Designing a nanobody against SLM4

The starting design is a 123-residue nanobody (VHH) that sits against a helix and a strand of protein SLM4 from Cyberlindnera fabianii. All structures and binding effects described here are predicted by computation; none was measured in a laboratory.

Target sequence: MVMLVARNFDDLLRQGLTPVPTTSKIVHALTITQPSGTPLSTVTQANDTHSLTKVKMYALVAVRQGISEEVSRLEIEDKDVYCCLVPGTQLGVVAVCEKGYPQGIIIKRMRNLRENLTELKKFEIDEEYGDGY

Starting binder: QVQLQESGGGLVQAGGSLRLSCAASERLSSILSVGWFRQAPGREREFLAQIKTRNGRTYYAESVKDRTTISRDNAKNTVYLEMNNLNADDTGIYFCAALVRRAGSSNYLIVYWGQGTQVTVSS

Residues are numbered sequentially along each chain, not by an antibody scheme. The binder's CDR3 loop runs alongside the target strand, with Asn107, Leu109 and Val111 making backbone hydrogen bonds to target Arg73 and Glu75. Binder framework residues Phe37, Arg45, Phe47 and Trp113 cover the target helix around Met57, Leu60 and Val61, while Lys52 and Tyr59 of CDR2 meet it around Arg64 and Gln65. Each round alters the running best, initially this design, and is compared with it.

Round 1. Problem: Is changing Leu109 to Phe and Ile110 to Lys, both in CDR3, predicted to strengthen or weaken binding? Solution: It is predicted to strengthen it greatly, and this becomes the running best. Phe109 keeps the backbone pairing and the contact with target Leu74, and lies against Ser72 where leucine touched Gln65. Ile110 merely rested on target Glu75, whereas the positive lysine adds a salt bridge to it. That charge match is a plausible source of the gain, though the two changes are not separated.

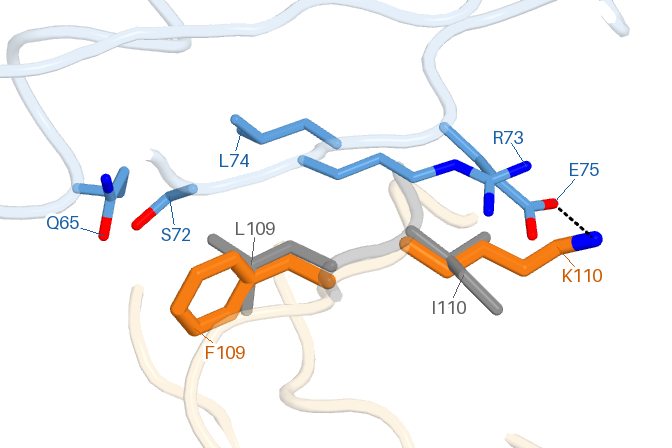
Leu109 to Phe and Ile110 to Lys beside target Gln65 and Ser72 through Glu75, with old side chains gray, new ones orange and target residues blue. In every panel, a dashed line is a polar contact in that particular model; the discussion ignores those that don't recur across predictions.

Round 2. Problem: Is the variant with CDR2 Lys52 changed to Arg predicted to bind worse than the running best? Solution: No, they are comparable, and lysine stays. Lysine hydrogen-bonds to the backbone of target Arg64 and Gln65, while arginine reaches only Arg64. The bond to Gln65 appears dispensable.

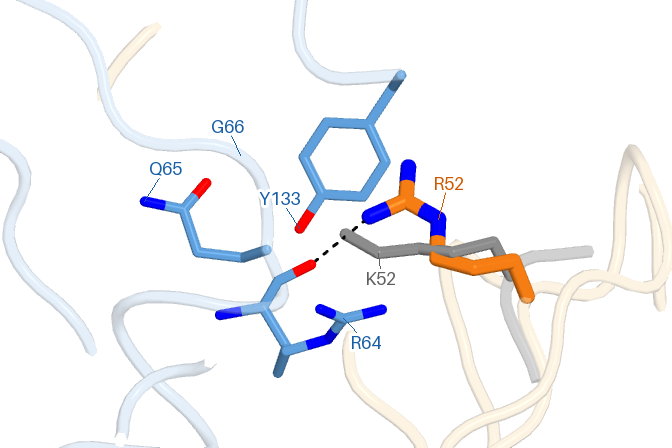
Lys52 to Arg near target Arg64, Gln65 and Gly66.

Round 3. Problem: Summarise the predicted binding consequence of changing Leu99 to Gly in CDR3. Solution: Binding is essentially unaltered, so the change is not kept. Leucine leans on target Gln65, which glycine, lacking a side chain, hardly reaches. Leucine's contact seems to contribute little.

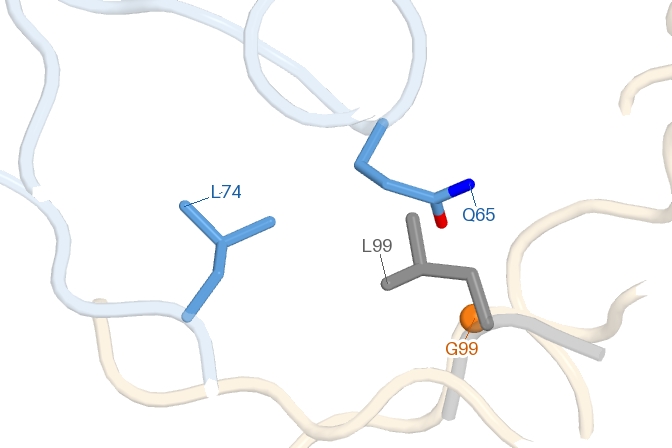
Leu99 to Gly near target Gln65 and Leu74.

Round 4. Problem: How does changing Asn107 to Ile in CDR3 affect predicted affinity? Solution: It probably leaves it unchanged, and asparagine stays. Both residues touch target Ser72 and pair with the Arg73 backbone, a bond that needs no particular side chain. Isoleucine adds contact with target Glu70, and binder Val111 meets target Leu74, without evident benefit.

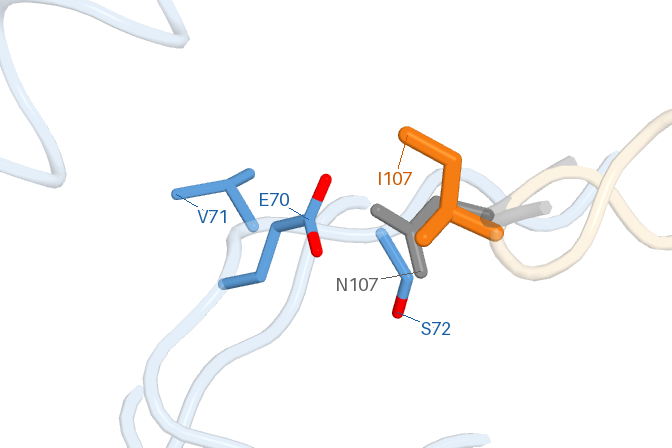
Binder Asn107 to Ile beside target Glu70, Val71 and Ser72.

Round 5. Problem: If Tyr108 were changed to Phe and Phe109 to Leu in CDR3, would the modelled complex be more or less stable? Solution: About equally stable, and neither change is kept. Without the hydroxyl, Phe108 loses tyrosine's hydrogen bonds to target Arg73 and Glu75 but still lies against both. Leu109 gives up target Ser72 while keeping Leu74 and the backbone pairing. Tolerance of leucine hints that Lys110 mattered more in round 1, although the accompanying change clouds the comparison.

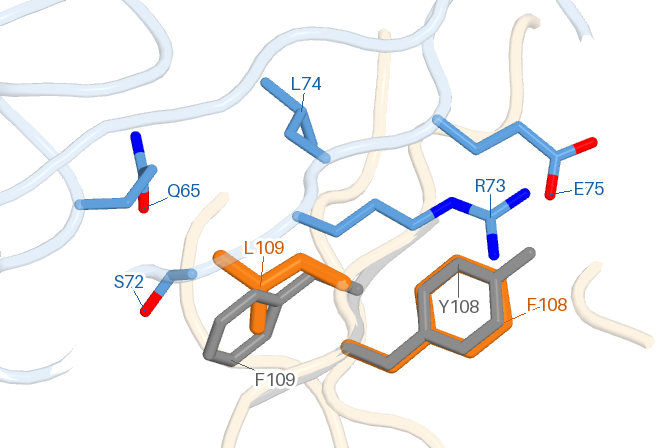
Tyr108 to Phe and Phe109 to Leu beside target Gln65 and Ser72 through Glu75.

Round 6. Problem: Is changing Lys110 to Asp in CDR3 predicted to strengthen or weaken binding? Solution: It is predicted to weaken it severely, and lysine stays. The variant cannot be placed reliably on the target, so its contacts are unknown. Replacing the salt-bridge partner of target Glu75 with another negative charge probably turns attraction into repulsion.

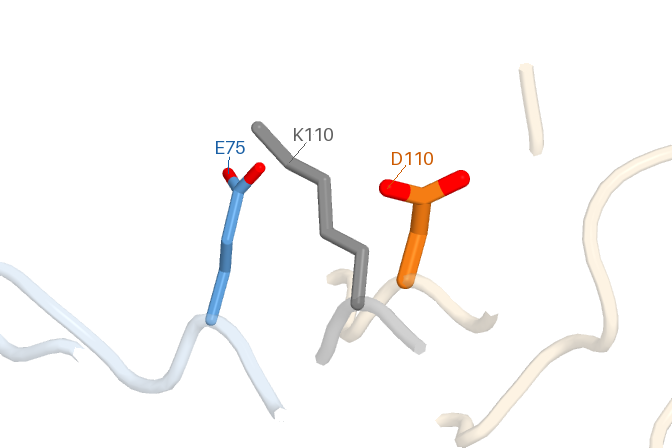
Lys110 to Asp beside target Glu75, with the variant laid onto the earlier design's pose.

Round 7. Problem: Is the variant with CDR3 Leu99 changed to Ile predicted to bind worse than the running best? Solution: No, it is better, and it becomes the running best. Both side chains rest on target Gln65, so the contacts do not explain the gain. Isoleucine branches closer to the backbone and may steady the base of the loop in a way that neither leucine nor glycine does.

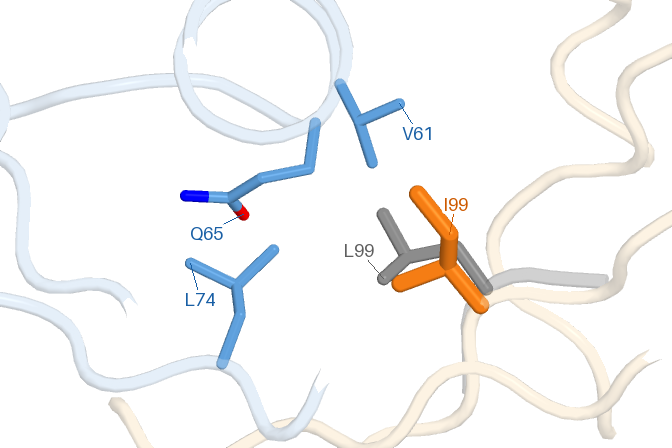
Leu99 to Ile near target Val61, Gln65 and Leu74.

Round 8. Problem: Summarise the predicted binding consequence of changing Lys52 to Glu in CDR2 and Tyr108 to Arg in CDR3. Solution: Binding is reduced, and both changes are dropped. Glu52 trades hydrogen bonds to the target backbone for a salt bridge with Arg64. Arg108 forms one with target Glu75 but loses tyrosine's hold on Arg73. The binder also shifts, gaining some contacts along the helix while losing those of Phe37 with target Val61, Ile99 with Gln65, and Arg102 with Glu75. The new charge pairs apparently fail to repay that rearrangement, and neither change can be blamed alone.

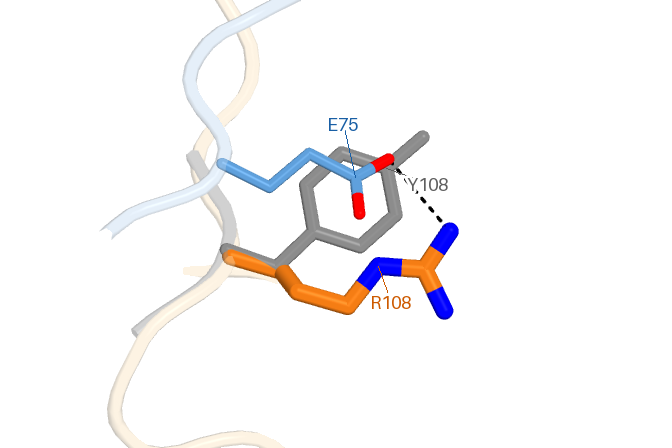
Tyr108 to Arg beside target Glu75, with the old binder laid onto the new pose.

Round 9. Problem: How does changing Phe109 to Ile in CDR3 affect predicted affinity? Solution: It probably lowers it, so phenylalanine stays. Isoleucine keeps the backbone pairing and touches target Gln65 and Leu74, but misses Ser72. Binder Asn107 also loses a hydrogen bond to the target Val71 backbone, while Val111 and Trp113 gain packing. Leucine missed Ser72 too in round 5 without evident cost, so that gap alone is an unconvincing explanation.

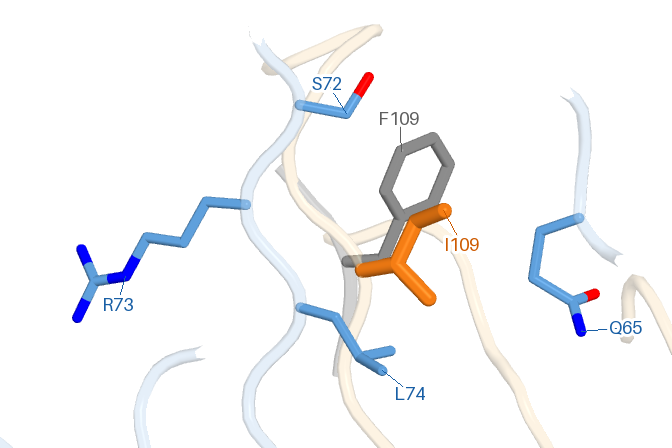
Phe109 to Ile among target Gln65, Ser72, Arg73 and Leu74.

Round 10. Problem: If Tyr108 were changed to His in CDR3, would the modelled complex be more or less stable? Solution: More stable, and this becomes the running best. Histidine still lies against target Arg73 and Glu75, hydrogen-bonding only to the latter. Binder Val111 gains contact with target Leu74, while Lys110 loses its salt bridge. A compact polar ring may fit this charged surface better, but the contacts give no clear reason.

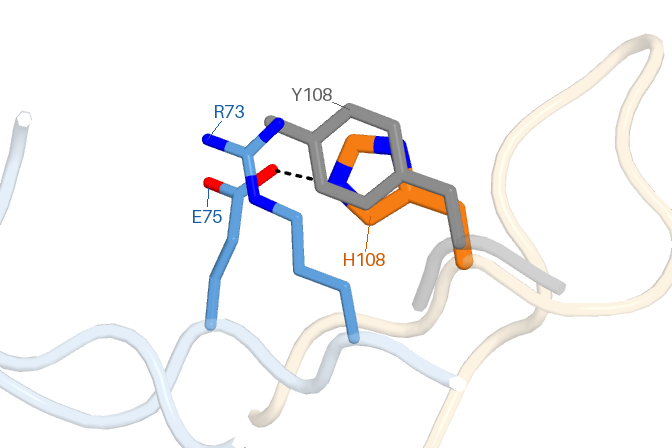
Tyr108 to His beside target Arg73 and Glu75.

Round 11. Problem: Is changing Lys52 to Phe in CDR2 and Ser106 to Ile in CDR3 predicted to strengthen or weaken binding? Solution: Neither; predicted binding stays about the same, and the pair is not kept. Ser106 only grazes target Glu70, whereas isoleucine settles into a largely hydrophobic patch of target Val71, Ser72, Tyr82, Gln103 and Ile107. Phe52 cannot make lysine's hydrogen bond to the target Arg64 backbone and scarcely meets the helix. Elsewhere, binder Lys110 replaces Arg102 as the salt-bridge partner of target Glu75. A gain at 106 and a loss at 52 may be cancelling.

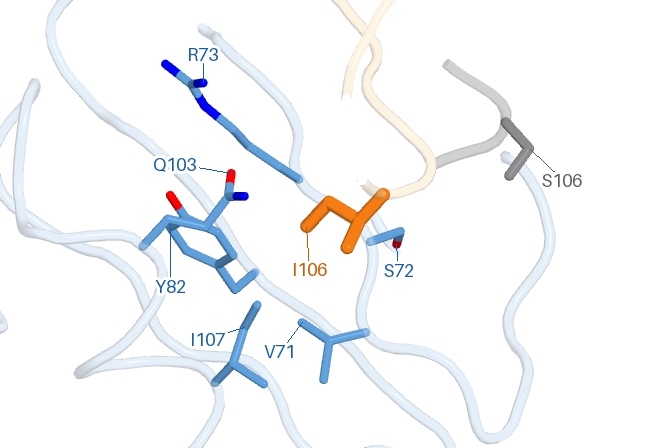
Ser106 to Ile among target Val71, Ser72, Tyr82, Gln103 and Ile107, with the old binder laid onto the new pose.

Round 12. Problem: Is the variant with Ile99 changed to Leu and Phe109 to Thr, both in CDR3, predicted to bind worse than the running best? Solution: No, they are comparable, and the running best stands. Leu99 touches target Val61 and Gln65 as isoleucine does. Thr109 loses target Ser72 but keeps Leu74 and the backbone pairing, and it hydrogen-bonds to Gln65. That bond may compensate for the missing ring, an option the similarly branched isoleucine lacked in round 9.

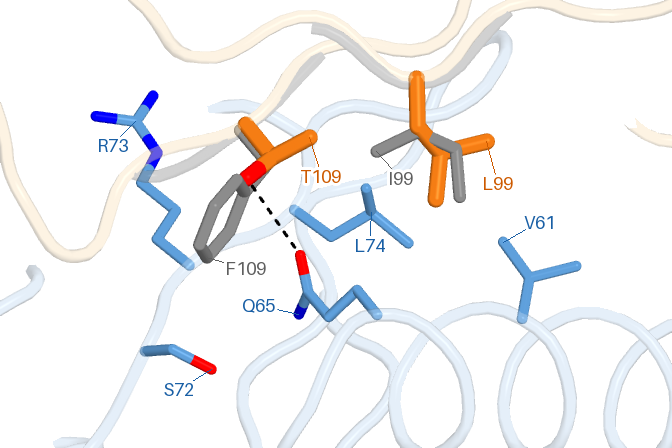
Ile99 to Leu and Phe109 to Thr near target Val61, Gln65, Ser72, Arg73 and Leu74.

Round 13. Problem: Summarise the predicted binding consequence of changing Leu32 to Asn in CDR1 and Ser106 to Ile in CDR3. Solution: Binding is enhanced, and both changes enter the running best. Leu32 hardly reaches target Gln65, but the amide of asparagine hydrogen-bonds to it. Binder Gln50 also gains bonds to target Gln65 and the Arg64 backbone. Ile106 fills the same patch as in round 11, this time with Lys52 intact. The extra polar bonds and buried surface plausibly outweigh the lost contacts of binder Asn107 with target Val71 and Phe109 with Leu74, though neither change is tested alone.

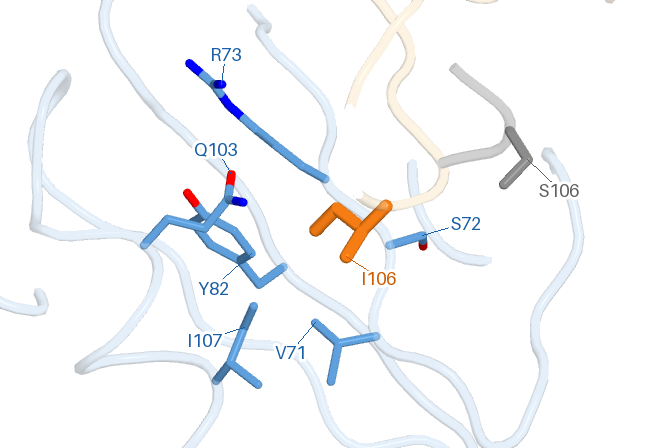
Ser106 to Ile against target Val71, Ser72, Tyr82, Gln103 and Ile107, with the old binder laid onto the new pose.

Round 14. Problem: How does changing Asn107 to Leu in CDR3 affect predicted affinity? Solution: It probably leaves it unchanged, and asparagine stays. Leucine preserves the contact with target Ser72 and the backbone bond to Arg73. Binder Lys110 loses its salt bridge without a clear penalty, suggesting that this bond need not always be formed.

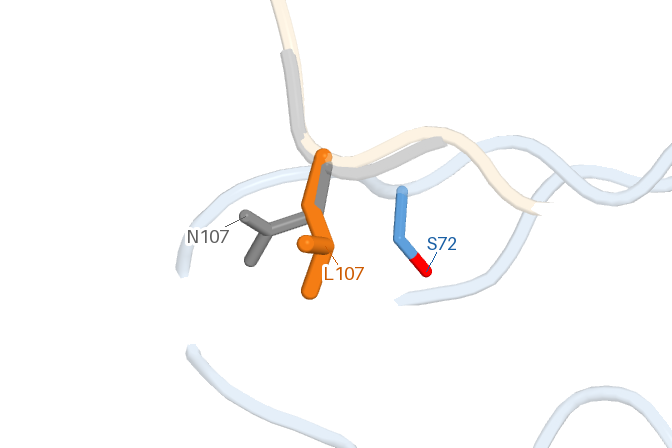
Binder Asn107 to Leu beside target Ser72.

Round 15. Problem: If Ser105 were changed to Val in CDR3, would the modelled complex be more or less stable? Solution: About equally stable, and serine stays. Serine hydrogen-bonds to target Gln103, while the nonpolar valine makes no lasting contact. That bond appears to be worth little.

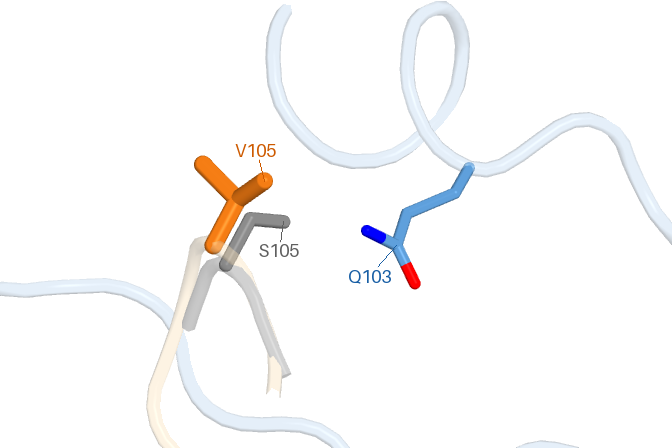
Ser105 to Val near target Gln103.

Round 16. Problem: Is changing Asn107 to His in CDR3 predicted to strengthen or weaken binding? Solution: Neither; predicted binding stays about the same, and the change is not kept. Histidine likewise touches target Ser72 and pairs with the Arg73 backbone. Since isoleucine and leucine behave similarly, this position probably works mainly through its backbone.

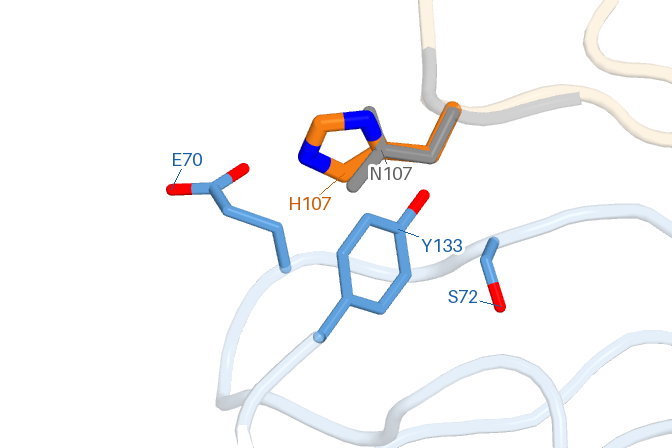
Binder Asn107 to His near target Glu70, Ser72 and Tyr133.

Round 17. Problem: Is the variant with Ile99 changed to Leu and Ser105 to Pro, both in CDR3, predicted to bind worse than the running best? Solution: Yes, much worse, and both changes are dropped. Leu99 still rests on target Gln65, but Pro105 loses serine's hydrogen bond to Gln103. Binder Asn32 lets go of target Gln65, Ile106 of Gln103, and Lys110 of its salt bridge, although Arg45 and Trp113 gain contact with Met57. Valine shed the Gln103 bond harmlessly, so proline's rigid backbone may be distorting the loop. Leucine, which trailed isoleucine in round 7, may share the blame.

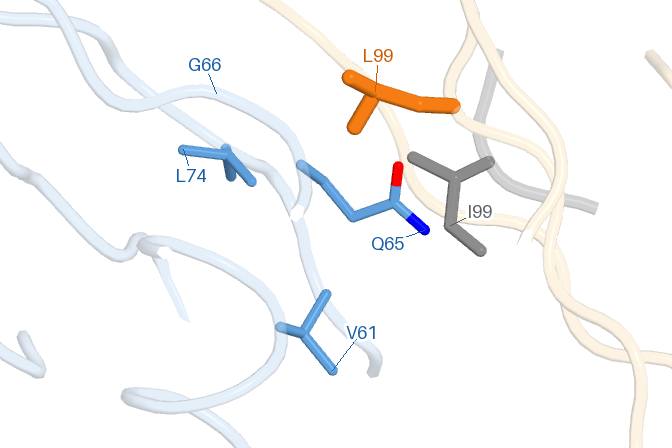
Ile99 to Leu near target Val61, Gln65, Gly66 and Leu74.

The best design overall comes from round 13. It carries Asn32, Ile99, Ile106, His108, Phe109 and Lys110, and is predicted to bind far better than the start, with a confidently modelled interface.

Final binder: QVQLQESGGGLVQAGGSLRLSCAASERLSSINSVGWFRQAPGREREFLAQIKTRNGRTYYAESVKDRTTISRDNAKNTVYLEMNNLNADDTGIYFCAAIVRRAGSINHFKVYWGQGTQVTVSS

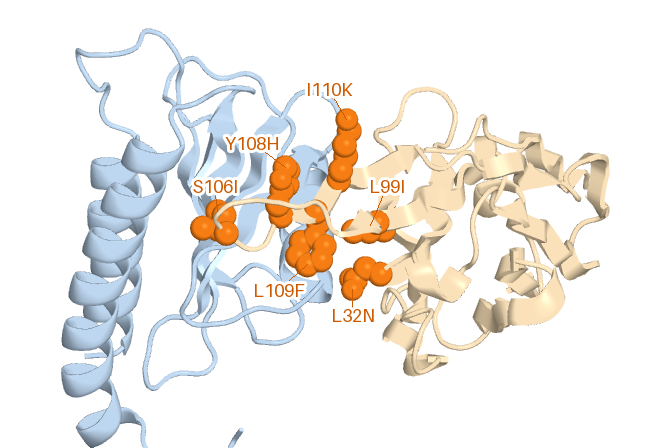
The whole final complex, with the target pale blue, the binder pale orange and side chains that differ from the start as orange spheres.

The predictions favor a CDR3 that pairs through its backbone, at 107, 109 and 111, with target Arg73 and Glu75, while framework Phe37 and Phe47 cover the hydrophobic face of the target helix. Near target Glu75 they favor a positive lysine at binder position 110 and a compact polar histidine at 108. Isoleucine is preferred at 99. A hydrophobic side chain at 106 for the patch around target Tyr82 and a hydrogen-bonding one at 32 for target Gln65 are favored as a pair. Phenylalanine serves at 109, with leucine and threonine tolerated alongside other changes, and 107 accepts varied side chains. The predictions argue most strongly against aspartate at 110 and against proline at 105 combined with leucine at 99. They also disfavor isoleucine at 109 and the pairing of Glu52 with Arg108, whose new salt bridges come with a shifted pose.